# Substitutions in an antibody Fv designed against an archaeal glutaredoxin domain-containing protein

Target, a glutaredoxin domain-containing protein from Archaea: MDVTIYTKKDCDRCKAMKEFLNKYDISYTEKDIMNPEVGSELVKNDYITEHFCDENECIVITPVINIDGKWMYKEFFGINGFAEYRAKRFFNIG

Starting Fv, numbered sequentially along each chain: VH: EVQLQQSGPELVKPGASVKISCKASGYTFTAPAMNWVKQSHGKNLEWIGLINPKKGKTRYNQKFKGKATLTVDKSSRTAYMELLSLTSEDSAVYYCARTQFVSPALEVWGAGTTVTVSS VL: DIQMTQTTSSLSASLGDRVTISCRASQDIRSNLHWYQQKPDGTVNLLIFYTDNLQSGVPSRFSGSGSGTDYSLTISNLEQEDIATYFCQQNYGYLKTFGGGTKLEIK

The two are predicted to dock like this:
């Protein structure tokens, strides 16, 4: 399972996701969106600009998550932010 | 390369209106918001507002509500700003500028459109 | 509304100098501070975003620092092409606001 997360500093949702992945020993690659090359990569992807940005300015909503080439959101986040029960279900954790 | 091409200078009379264009090129249509900025007397910069190109949702500086109207034409990748009931105080250079995807900073700027309101 | 103040409206420096331009916010803006360069021909470039992140293509002699209400742009090894007016801008509040600008001239 190839997990990549795109994060930024001072991101509570990013912190919650990383804490979960670390707690259950799930390996991941972390990319900082403040790196211009990383940001450049994401803005060119129509799926990301359609689904992973705010409605006012289309500023990216972090974390952006890719697992085995698929972009993931609702598997980990709900109306109140990080949803641990959804993450446990996705990773099949009892 | 990403470019914002603005319409040419405008010489208009008081009480008229003017519509300025900003054509985007070099990126996909799903780009971040288009902002408009007024520069008076070659110095002071004021943010007028922004429009989300996909949703058409706008946000305005209260100072410019009733003065400026922001629209987009998705098919031509062009943002517009209309200025109403022009006075000499509206004489300025007007910039369009696109929000950066990773921050609210204004990443790409047009060359500006000079509006001159004269009697 | 958050006011941005650049108390130095103009400054002169020599080629090769290190210059620092200051910007103060009327309240804590949580590092939501950006710097722009406006060349004499009117061209505007983003230099620094979120206090200290260098925009792609901007020379490394530009750097930013600060926190809370106090922020700075530093230009090392001043070059002729750095003749410009420099503006700070905040995006912490609903309203995006700019400093009054600092015009840099080379002696």
């Amino acid at each position: 399972m190839d997990v990549t997360i795109y994060t930024k500093k001072d991101c509570d949702r990013c912190k919650a996701m990383k804490e979960f992945l670390n707690k259950y020993d799930i390996s991941y690659t972390e990319k900082d969106i403040m790196n211009p090359e990383v940001g450049s990569e994401l803005v060119k992807n129509d799926y990301i600009t359609e689904h992973f940005c705010d409605e006012n300015e289309c500023i990216v909503i972090t974390p952006v998550i890719n697992i085995d080439g698929k972009w993931m959101y609702k598997e980990f986040f709900g109306i109140n932010g990080f949803a641990e029960y959804r993450a446990k279900r996705f990773f099949n954790i009892g | 390369e990403v470019q914002l091409q603005q319409s040419g200078p405008e010489l208009v009379k008081p009480g008229a209106s003017v519509k300025i264009s900003c054509k985007a090129s070099g990126y996909t249509f799903t780009a971040p918001a288009m902002n408009w900025v007024k520069q008076s007397h070659g110095k002071n910069l004021e943010w007028i507002g922004l429009i989300n190109p996909k949703k058409g949702k706008t946000r305005y500086n209260q100072k410019f509500k009733g003065k400026a109207t922001l629209t987009v034409d998705k098919s031509s990748r062009t943002a517009y700003m209309e200025l109403l009931s022009l006075t000499s105080e509206d004489s300025a250079v007007y910039y369009c500028a696109r929000t950066q995807f990773v921050s609210p900073a204004l990443e790409v700027w047009g060359a500006g459109t000079t509006v001159t309101v004269s009697s | 509304d958050i006011q941005m103040t650049q108390t130095t409206s103009s400054l002169s420096a020599s080629l090769g100098d290190r210059v620092t331009i200051s910007c103060r916010a009327s309240q804590d803006i949580r590092s939501n501070l950006h710097w722009y360069q406006q060349k004499p021909d009117g061209t505007v470039n983003l230099l620094i975003f979120y206090t200290d992140n260098l925009q792609s293509g901007v020379p490394s002699r530009f750097s930013g620092s600060g926190s809370g209400t106090d922020y700075s742009l530093t230009i090392s090894n001043l070059e002729q092409e750095d003749i410009a007016t420099y503006f700070c801008q905040q995006n912490y509040g609903y309203l995006k606001t700019f400093g009054g600008g600092t015009k840099l001239e080379i002696k």

All structures are predicted, and each effect comes from comparing modelled interfaces rather than from measurement.

## Round 1: heavy A33K and K54Y

Heavy A33K with K54Y is predicted to hurt binding severely. In the parent, A33 in CDR-H1 rests against target E57 and shares a backbone hydrogen bond with it, while K54 in CDR-H2 forms a salt bridge with target E50. The variant cannot be placed reliably. Crowding at position 33 or loss of the charge pair could be responsible, and the starting design remains the parent.

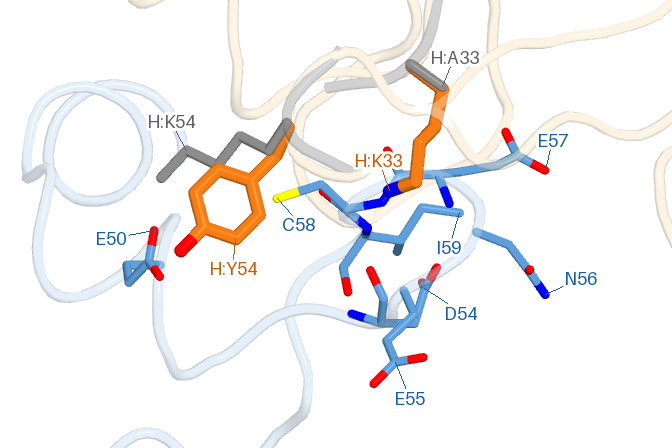
Heavy A33K and K54Y laid onto the parent's pose near target E50 and E57, with old side chains gray, new ones orange and target residues blue. Each close-up shows one of several predicted models, with close polar atoms joined by dashes; the text goes by what most predictions agree on, which may be fewer bonds.

## Round 2: heavy N52K and light N53L

In silico, heavy N52K with light N53L should lower affinity. Heavy N52 in CDR-H2 hydrogen-bonds to the backbone of target E55, whereas lysine only lies against target E55 and E57. Light N53 in CDR-L2 contacts target M34, but leucine finds no lasting partner. The pose shifts, and heavy A33 loses its hold on target E57. Positive charge near this acidic loop does not appear to compensate, and neither substitution is kept.

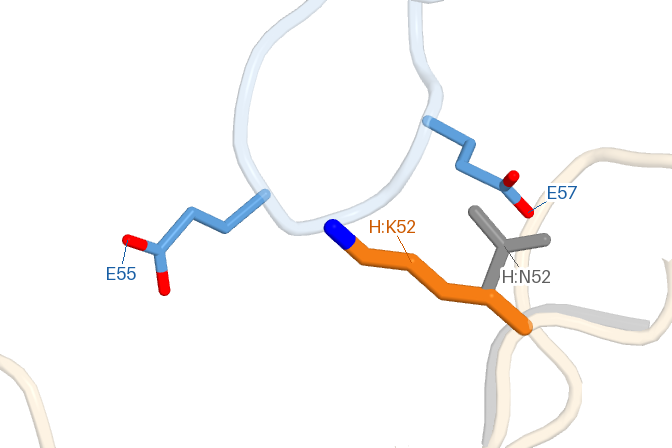
Heavy N52K beside target E55 and E57, with the parent laid onto the new pose.

## Round 3: heavy T30E and L50A

Heavy T30E with L50A makes the Fv a much poorer predicted binder. T30 in CDR-H1 has no persistent target contact, while L50 in CDR-H2 sits against target E57. No dependable pose emerges for the variant. Alanine may leave that glutamate unsupported, or the added negative charge may repel nearby acidic target residues. The pair is discarded.

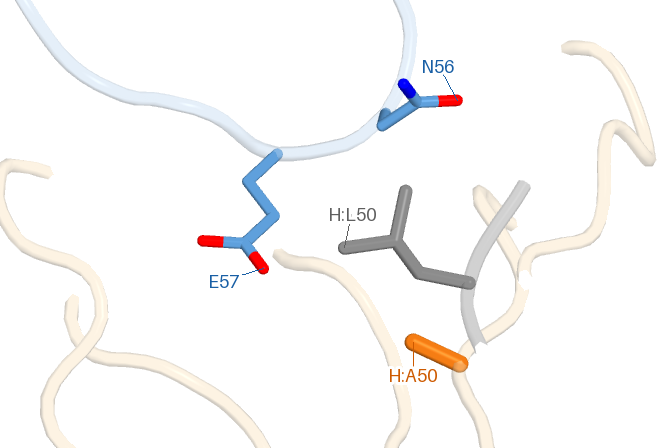
Heavy L50A beside target N56 and E57.

## Round 4: heavy T28K and K55N

In simulations, the heavy T28K and K55N variant is predicted to bind more favorably than the parent. In CDR-H1, K28 trades threonine's hydrogen bond to target D46 for close contact, bringing a positive charge near that acid. In CDR-H2, K55 has no regular partner, but N55 hydrogen-bonds to the backbone of target E55. Heavy P32 also reaches target C58, while heavy K57 loses its bond to target N56. Either substitution could supply the gain, and both enter the new parent.

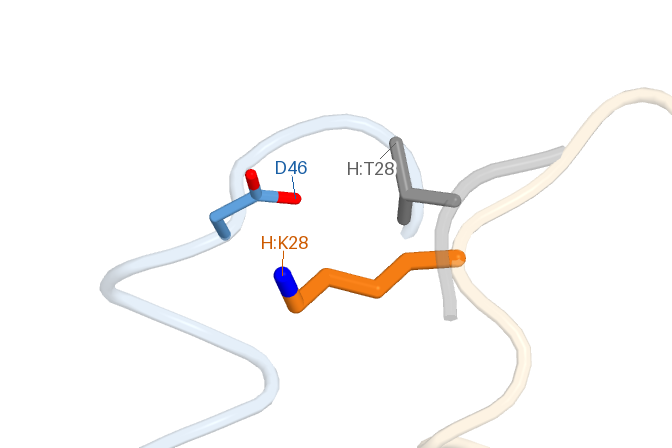
Heavy T28K beside target D46.

## Round 5: heavy A33R and K54R

With heavy A33R and K54R installed, the Fv is expected to be a far inferior binder. R33 hydrogen-bonds to the backbone of target E55 and N56, but alanine's backbone bond to target E57 disappears, as does the bond from heavy N52 to target E55. R54 disengages, whereas the parent's K54 binds the backbone of target T49 and E50. As in round 1, a long residue at position 33 may disrupt the fit, although position 54 changes both times. The parent stands.

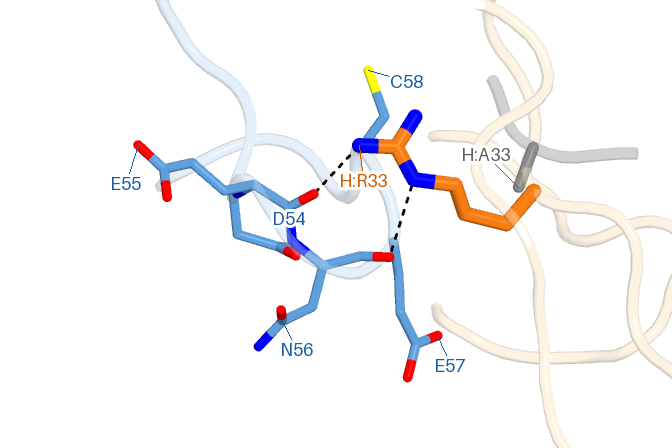
Heavy A33R beside target residues D54 to C58.

## Round 6: heavy T99N

According to the prediction, heavy T99N binds about as well as the parent. This CDR-H3 position keeps its hydrogen bond to target E57 but gives up threonine's close fit against target E57 and I59. The polar bond, which either small side chain can provide, may be the more important part. T99 is retained.

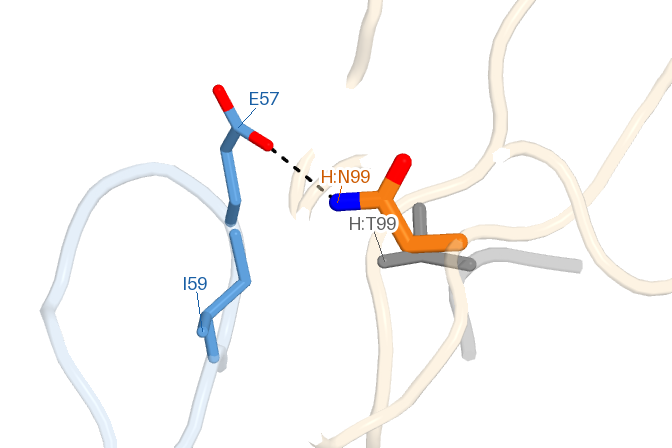
Heavy T99N beside target E57 and I59.

## Round 7: heavy L50F and light F49Y

Heavy L50F with light F49Y neither helps nor hurts predicted binding appreciably. The heavy F50 ring reaches target N56 as well as E57, and heavy N52 and K57 gain hydrogen bonds to target N56. In the light framework, Y49 keeps phenylalanine's contact with target M34 and adds a hydrogen bond to its backbone. These additions bring no clear benefit, and neither substitution is adopted.

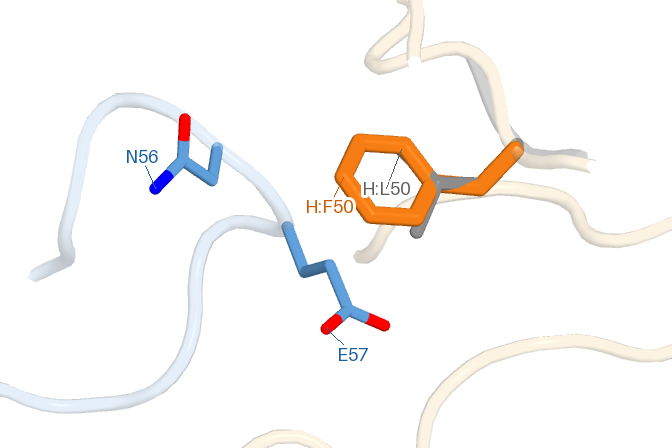
Heavy L50F beside target N56 and E57.

## Round 8: light F49Y

In silico, light F49Y alone should leave affinity essentially unchanged. The new hydroxyl again allows a bond to the backbone of target M34, perhaps only repaying the cost of displacing water. Together with round 7, this suggests that heavy L50F is also roughly neutral. The parent is unchanged.

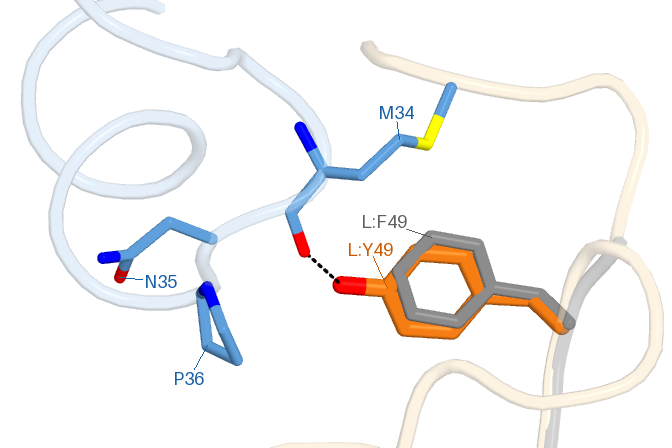
Light F49Y beside target M34, N35 and P36.

## Round 9: heavy A31V and P32H

Heavy A31V with P32H, both in CDR-H1, improves predicted binding. V31 keeps alanine's contact with target T49 but not C58, and H32 only grazes target V43 and E57, where proline sits against V43 and C58. Heavy A33 loses its backbone bond to target E57.

The gains lie elsewhere: heavy K28 forms a salt bridge with target D46, light R30 forms one with target D12, and light S31 hydrogen-bonds to target D10. Reshaping the loop may let the Fv settle differently, though neither substitution can be credited alone. Both are carried forward.

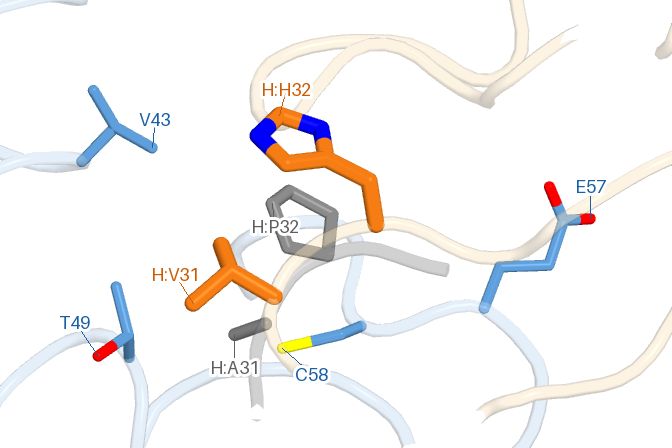
Heavy A31V and P32H beside target V43, T49, E57 and C58.

## Round 10: heavy P104G

In the modelled complex, heavy P104G is predicted to bind more favorably than the parent. Proline in CDR-H3 leans on target I59, which glycine hardly reaches, and heavy F101 loses contact with target C53. However, light R30 gains a salt bridge with target D10, and light S31 fits more closely against the same residue. Removing the rigid ring plausibly relaxes CDR-H3 and lets the light chain engage more fully. This variant becomes the parent.

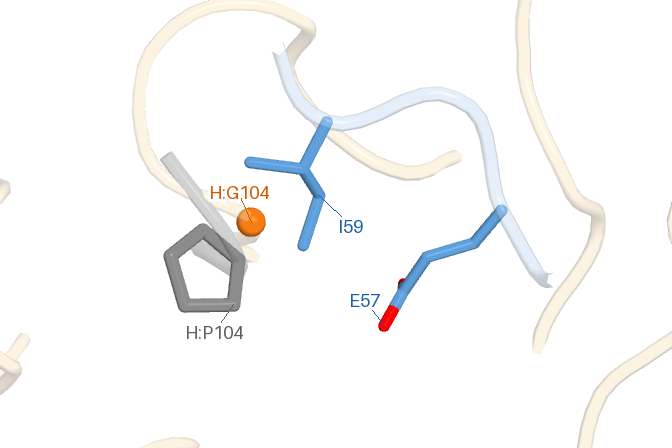
Heavy P104G beside target E57 and I59.

## Round 11: heavy S103E and light Y50W

With heavy S103E and light Y50W installed, the Fv is expected to be an inferior binder. In CDR-H3, E103 turns serine's marginal contacts into a salt bridge with target K8 and a closer fit against M34. In CDR-L2, however, W50 keeps only target M34, losing tyrosine's contacts with K8 and K9 and its bond to the K9 backbone. Light R30 also releases target D10. These losses seem to outweigh the new charge pair, and the variant is dropped.

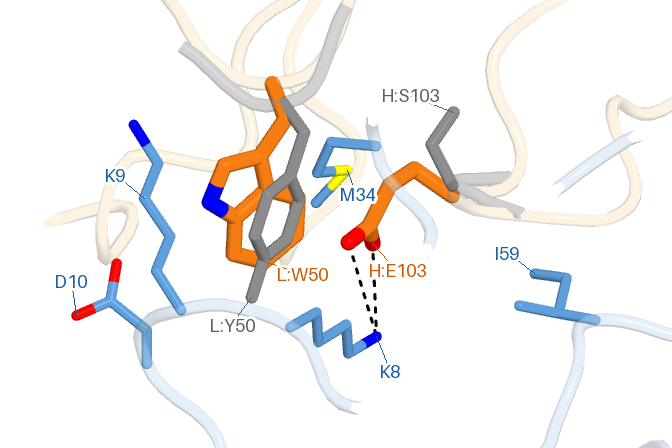
Light Y50W and heavy S103E beside target K8, K9, D10, M34 and I59.

## Round 12: heavy Q100D and light L95P

According to the prediction, heavy Q100D with light L95P binds much like the parent. Heavy position 100 in CDR-H3 only brushes target I59 with either residue, and light position 95 in CDR-L3 stays unengaged. Target E57 gains a hydrogen bond from light Y94 but loses its salt bridge with heavy R59, changes that may offset each other. Neither substitution is kept.

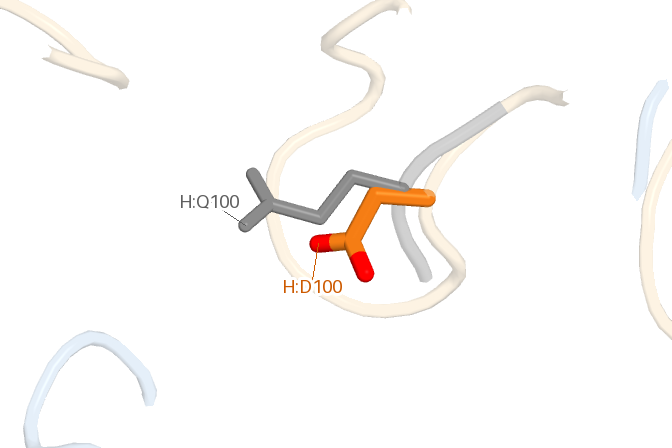
Heavy Q100D, with no target residue close enough to be drawn.

## Round 13: heavy L50M and F101Y

Heavy L50M with F101Y hurts predicted binding severely. M50 preserves leucine's contact with target E57 and extends to N56. In the parent, F101 in CDR-H3 nestles among target L42, V43, T49, C58 and V60 and shares a backbone hydrogen bond with V60, whereas Y101 retains only V43. A hydroxyl probably fits poorly in this largely nonpolar pocket, although the pair does not isolate it. The parent stands.

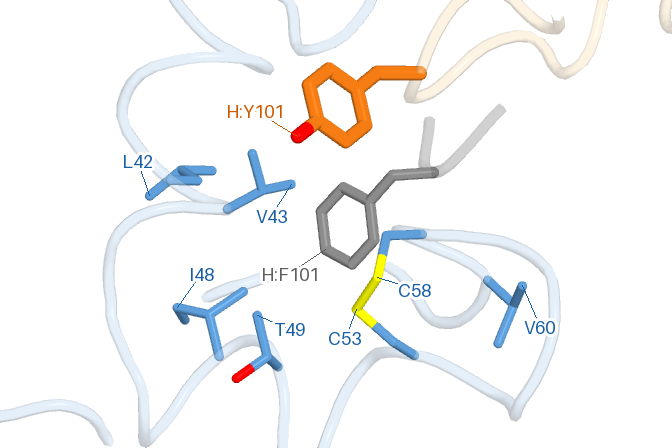
Heavy F101Y among target L42, V43, I48, T49, C53, C58 and V60.

## Round 14: heavy F101K

In silico, heavy F101K should lower affinity sharply. Lysine preserves the backbone bond to target V60, touches V43 and T49 and hydrogen-bonds to the C58 backbone, but it loses the ring's nonpolar contacts with L42, C58 and V60. This single substitution shows that the side chain matters, probably because a slender, charged residue cannot fill a hydrophobic pocket. F101 is retained.

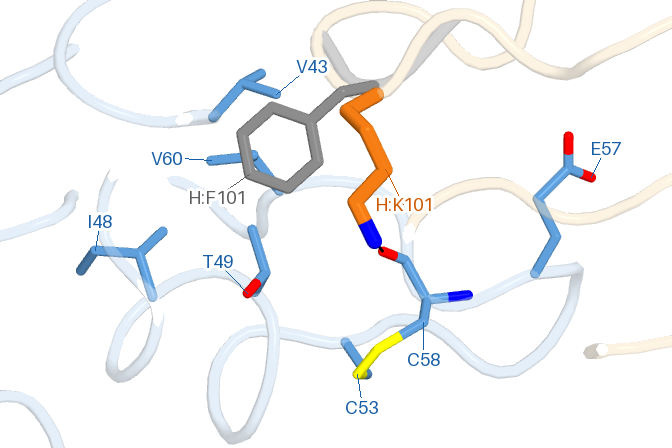
Heavy F101K among target V43, T49, C58, V60 and neighboring residues.

## Round 15: heavy S103V

Heavy S103V makes little difference to predicted binding. Valine settles against target M34, which serine only skims, but neighboring heavy V102 loses target I33 and M34. One hydrophobic contact seems to replace another, and S103 stays.

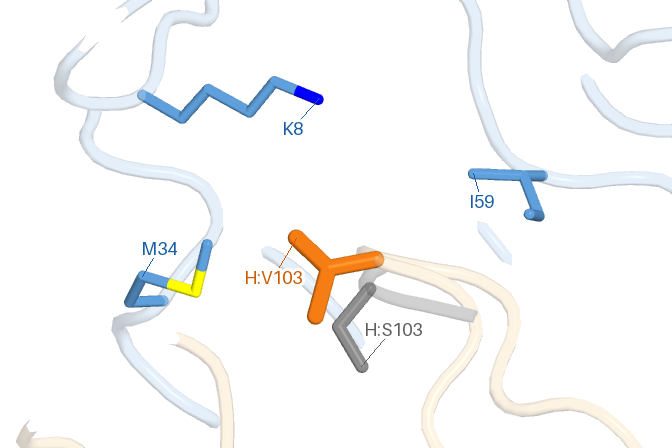
Heavy S103V beside target K8, M34 and I59.

## Round 16: heavy V31N and light T51N

In simulations, heavy V31N with light T51N is predicted to bind about as favorably as the parent. Heavy N31 keeps valine's contact with target T49 and adds a hydrogen bond, and heavy A33 regains its backbone bond to target E57. Light position 51 in CDR-L2 remains at the fringe of target K9. The contacts do not explain why these bonds bring no gain, and the parent is unchanged.

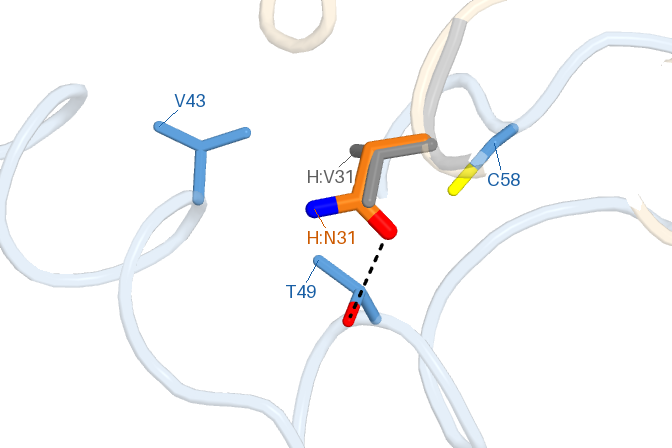
Heavy V31N beside target V43, T49 and C58.

## Round 17: heavy N52Q and S103N

With heavy N52Q and S103N installed, the Fv is expected to bind less well. Q52 keeps asparagine's bond to the target E55 backbone and adds one to the N56 backbone, but heavy N55 loses its own bond to target E55. N103 contacts target M34, as valine does without penalty in round 15. A longer residue at position 52 may therefore disturb CDR-H2, consistent with round 2, though neither round isolates it. The pair is discarded.

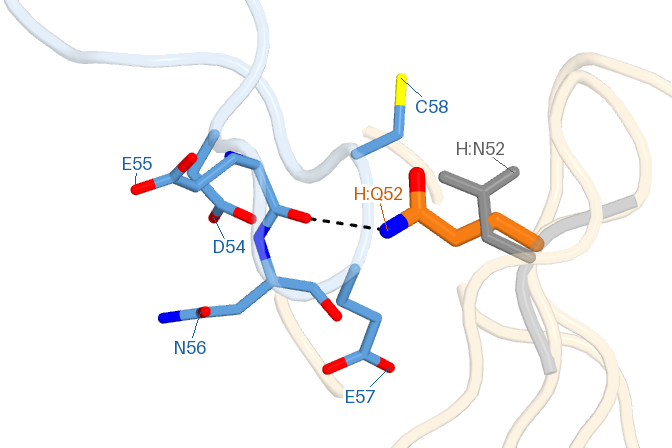
Heavy N52Q beside target residues D54 to C58.

## Round 18: heavy K57T and light D52G

According to the prediction, heavy K57T with light D52G binds much like the parent. Heavy K57 in CDR-H2 forms a salt bridge with target E55, and light D52 in CDR-L2 forms one with target K9. Both disappear, leaving threonine just within reach of target N56 and glycine without a partner. These charge pairs may be too exposed to water to contribute much. The parent is retained.

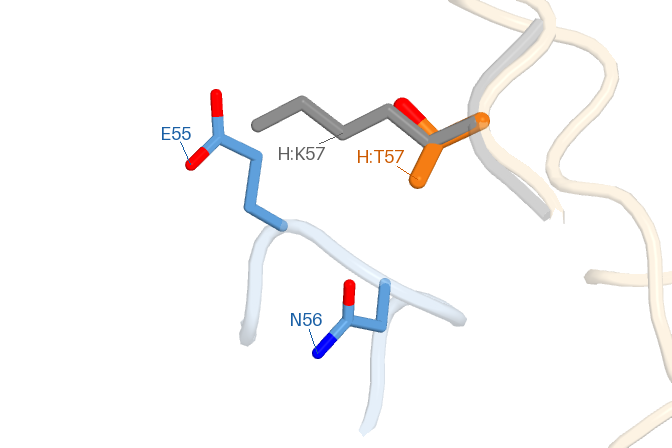
Heavy K57T beside target E55 and N56.

## Final design

The best design is the round 10 variant, which is predicted to bind far better than the starting Fv and has a confidently modelled interface. It carries heavy T28K, A31V, P32H, K55N and P104G, with the light chain unchanged.

Final sequence: VH: EVQLQQSGPELVKPGASVKISCKASGYKFTVHAMNWVKQSHGKNLEWIGLINPKNGKTRYNQKFKGKATLTVDKSSRTAYMELLSLTSEDSAVYYCARTQFVSGALEVWGAGTTVTVSS VL: DIQMTQTTSSLSASLGDRVTISCRASQDIRSNLHWYQQKPDGTVNLLIFYTDNLQSGVPSRFSGSGSGTDYSLTISNLEQEDIATYFCQQNYGYLKTFGGGTKLEIK

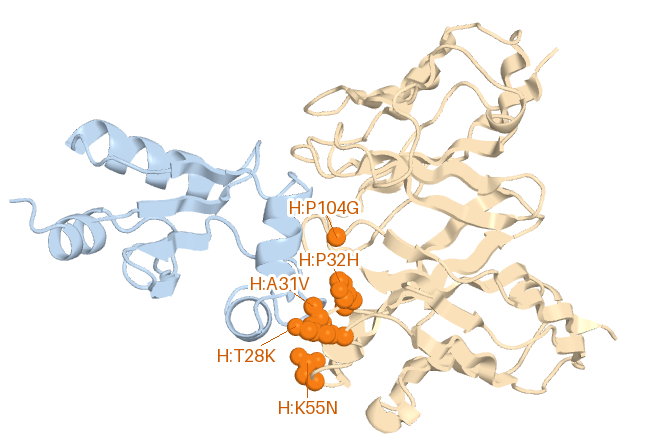
The final complex, with the target pale blue, the Fv pale orange and side chains that differ from the start shown as orange spheres.

## What the predictions favor against this target

The clearest preference is for phenylalanine at heavy 101, filling the pocket between target helix residues L42, V43 and T49 and loop residues C58 and V60. Lysine there is strongly disfavored, and tyrosine probably is too. Nearby, glycine is favored over proline at heavy 104.

The acidic target loop from E55 to E57 appears to suit compact residues: alanine at heavy 33, asparagine at heavy 52 and 55, and a small hydrogen-bonding side chain at heavy 99. Leucine or phenylalanine serves at heavy 50, while heavy R59 and light K96 pair with target E57. Every variant lengthening heavy 33 or 52 has poorer predicted binding, though each carries a second substitution.

Toward the edges, the favored design places heavy K28 by target D46, heavy K54 by the target T49 backbone, and light R30 and S31 by the acidic target patch of D10 and D12. Light Y50 spans target K8, K9 and M34 and is best preserved. Heavy V31 and H32 are favored as a pair, apparently for how they seat the Fv.

Extra contacts alone do not earn better predictions. Added hydrogen bonds at light 49 or heavy 31 bring no evident gain, and the salt bridges from heavy K57 and light D52 appear dispensable. The predictions favor keeping the pocket filled and avoiding bulky additions that displace neighboring contacts.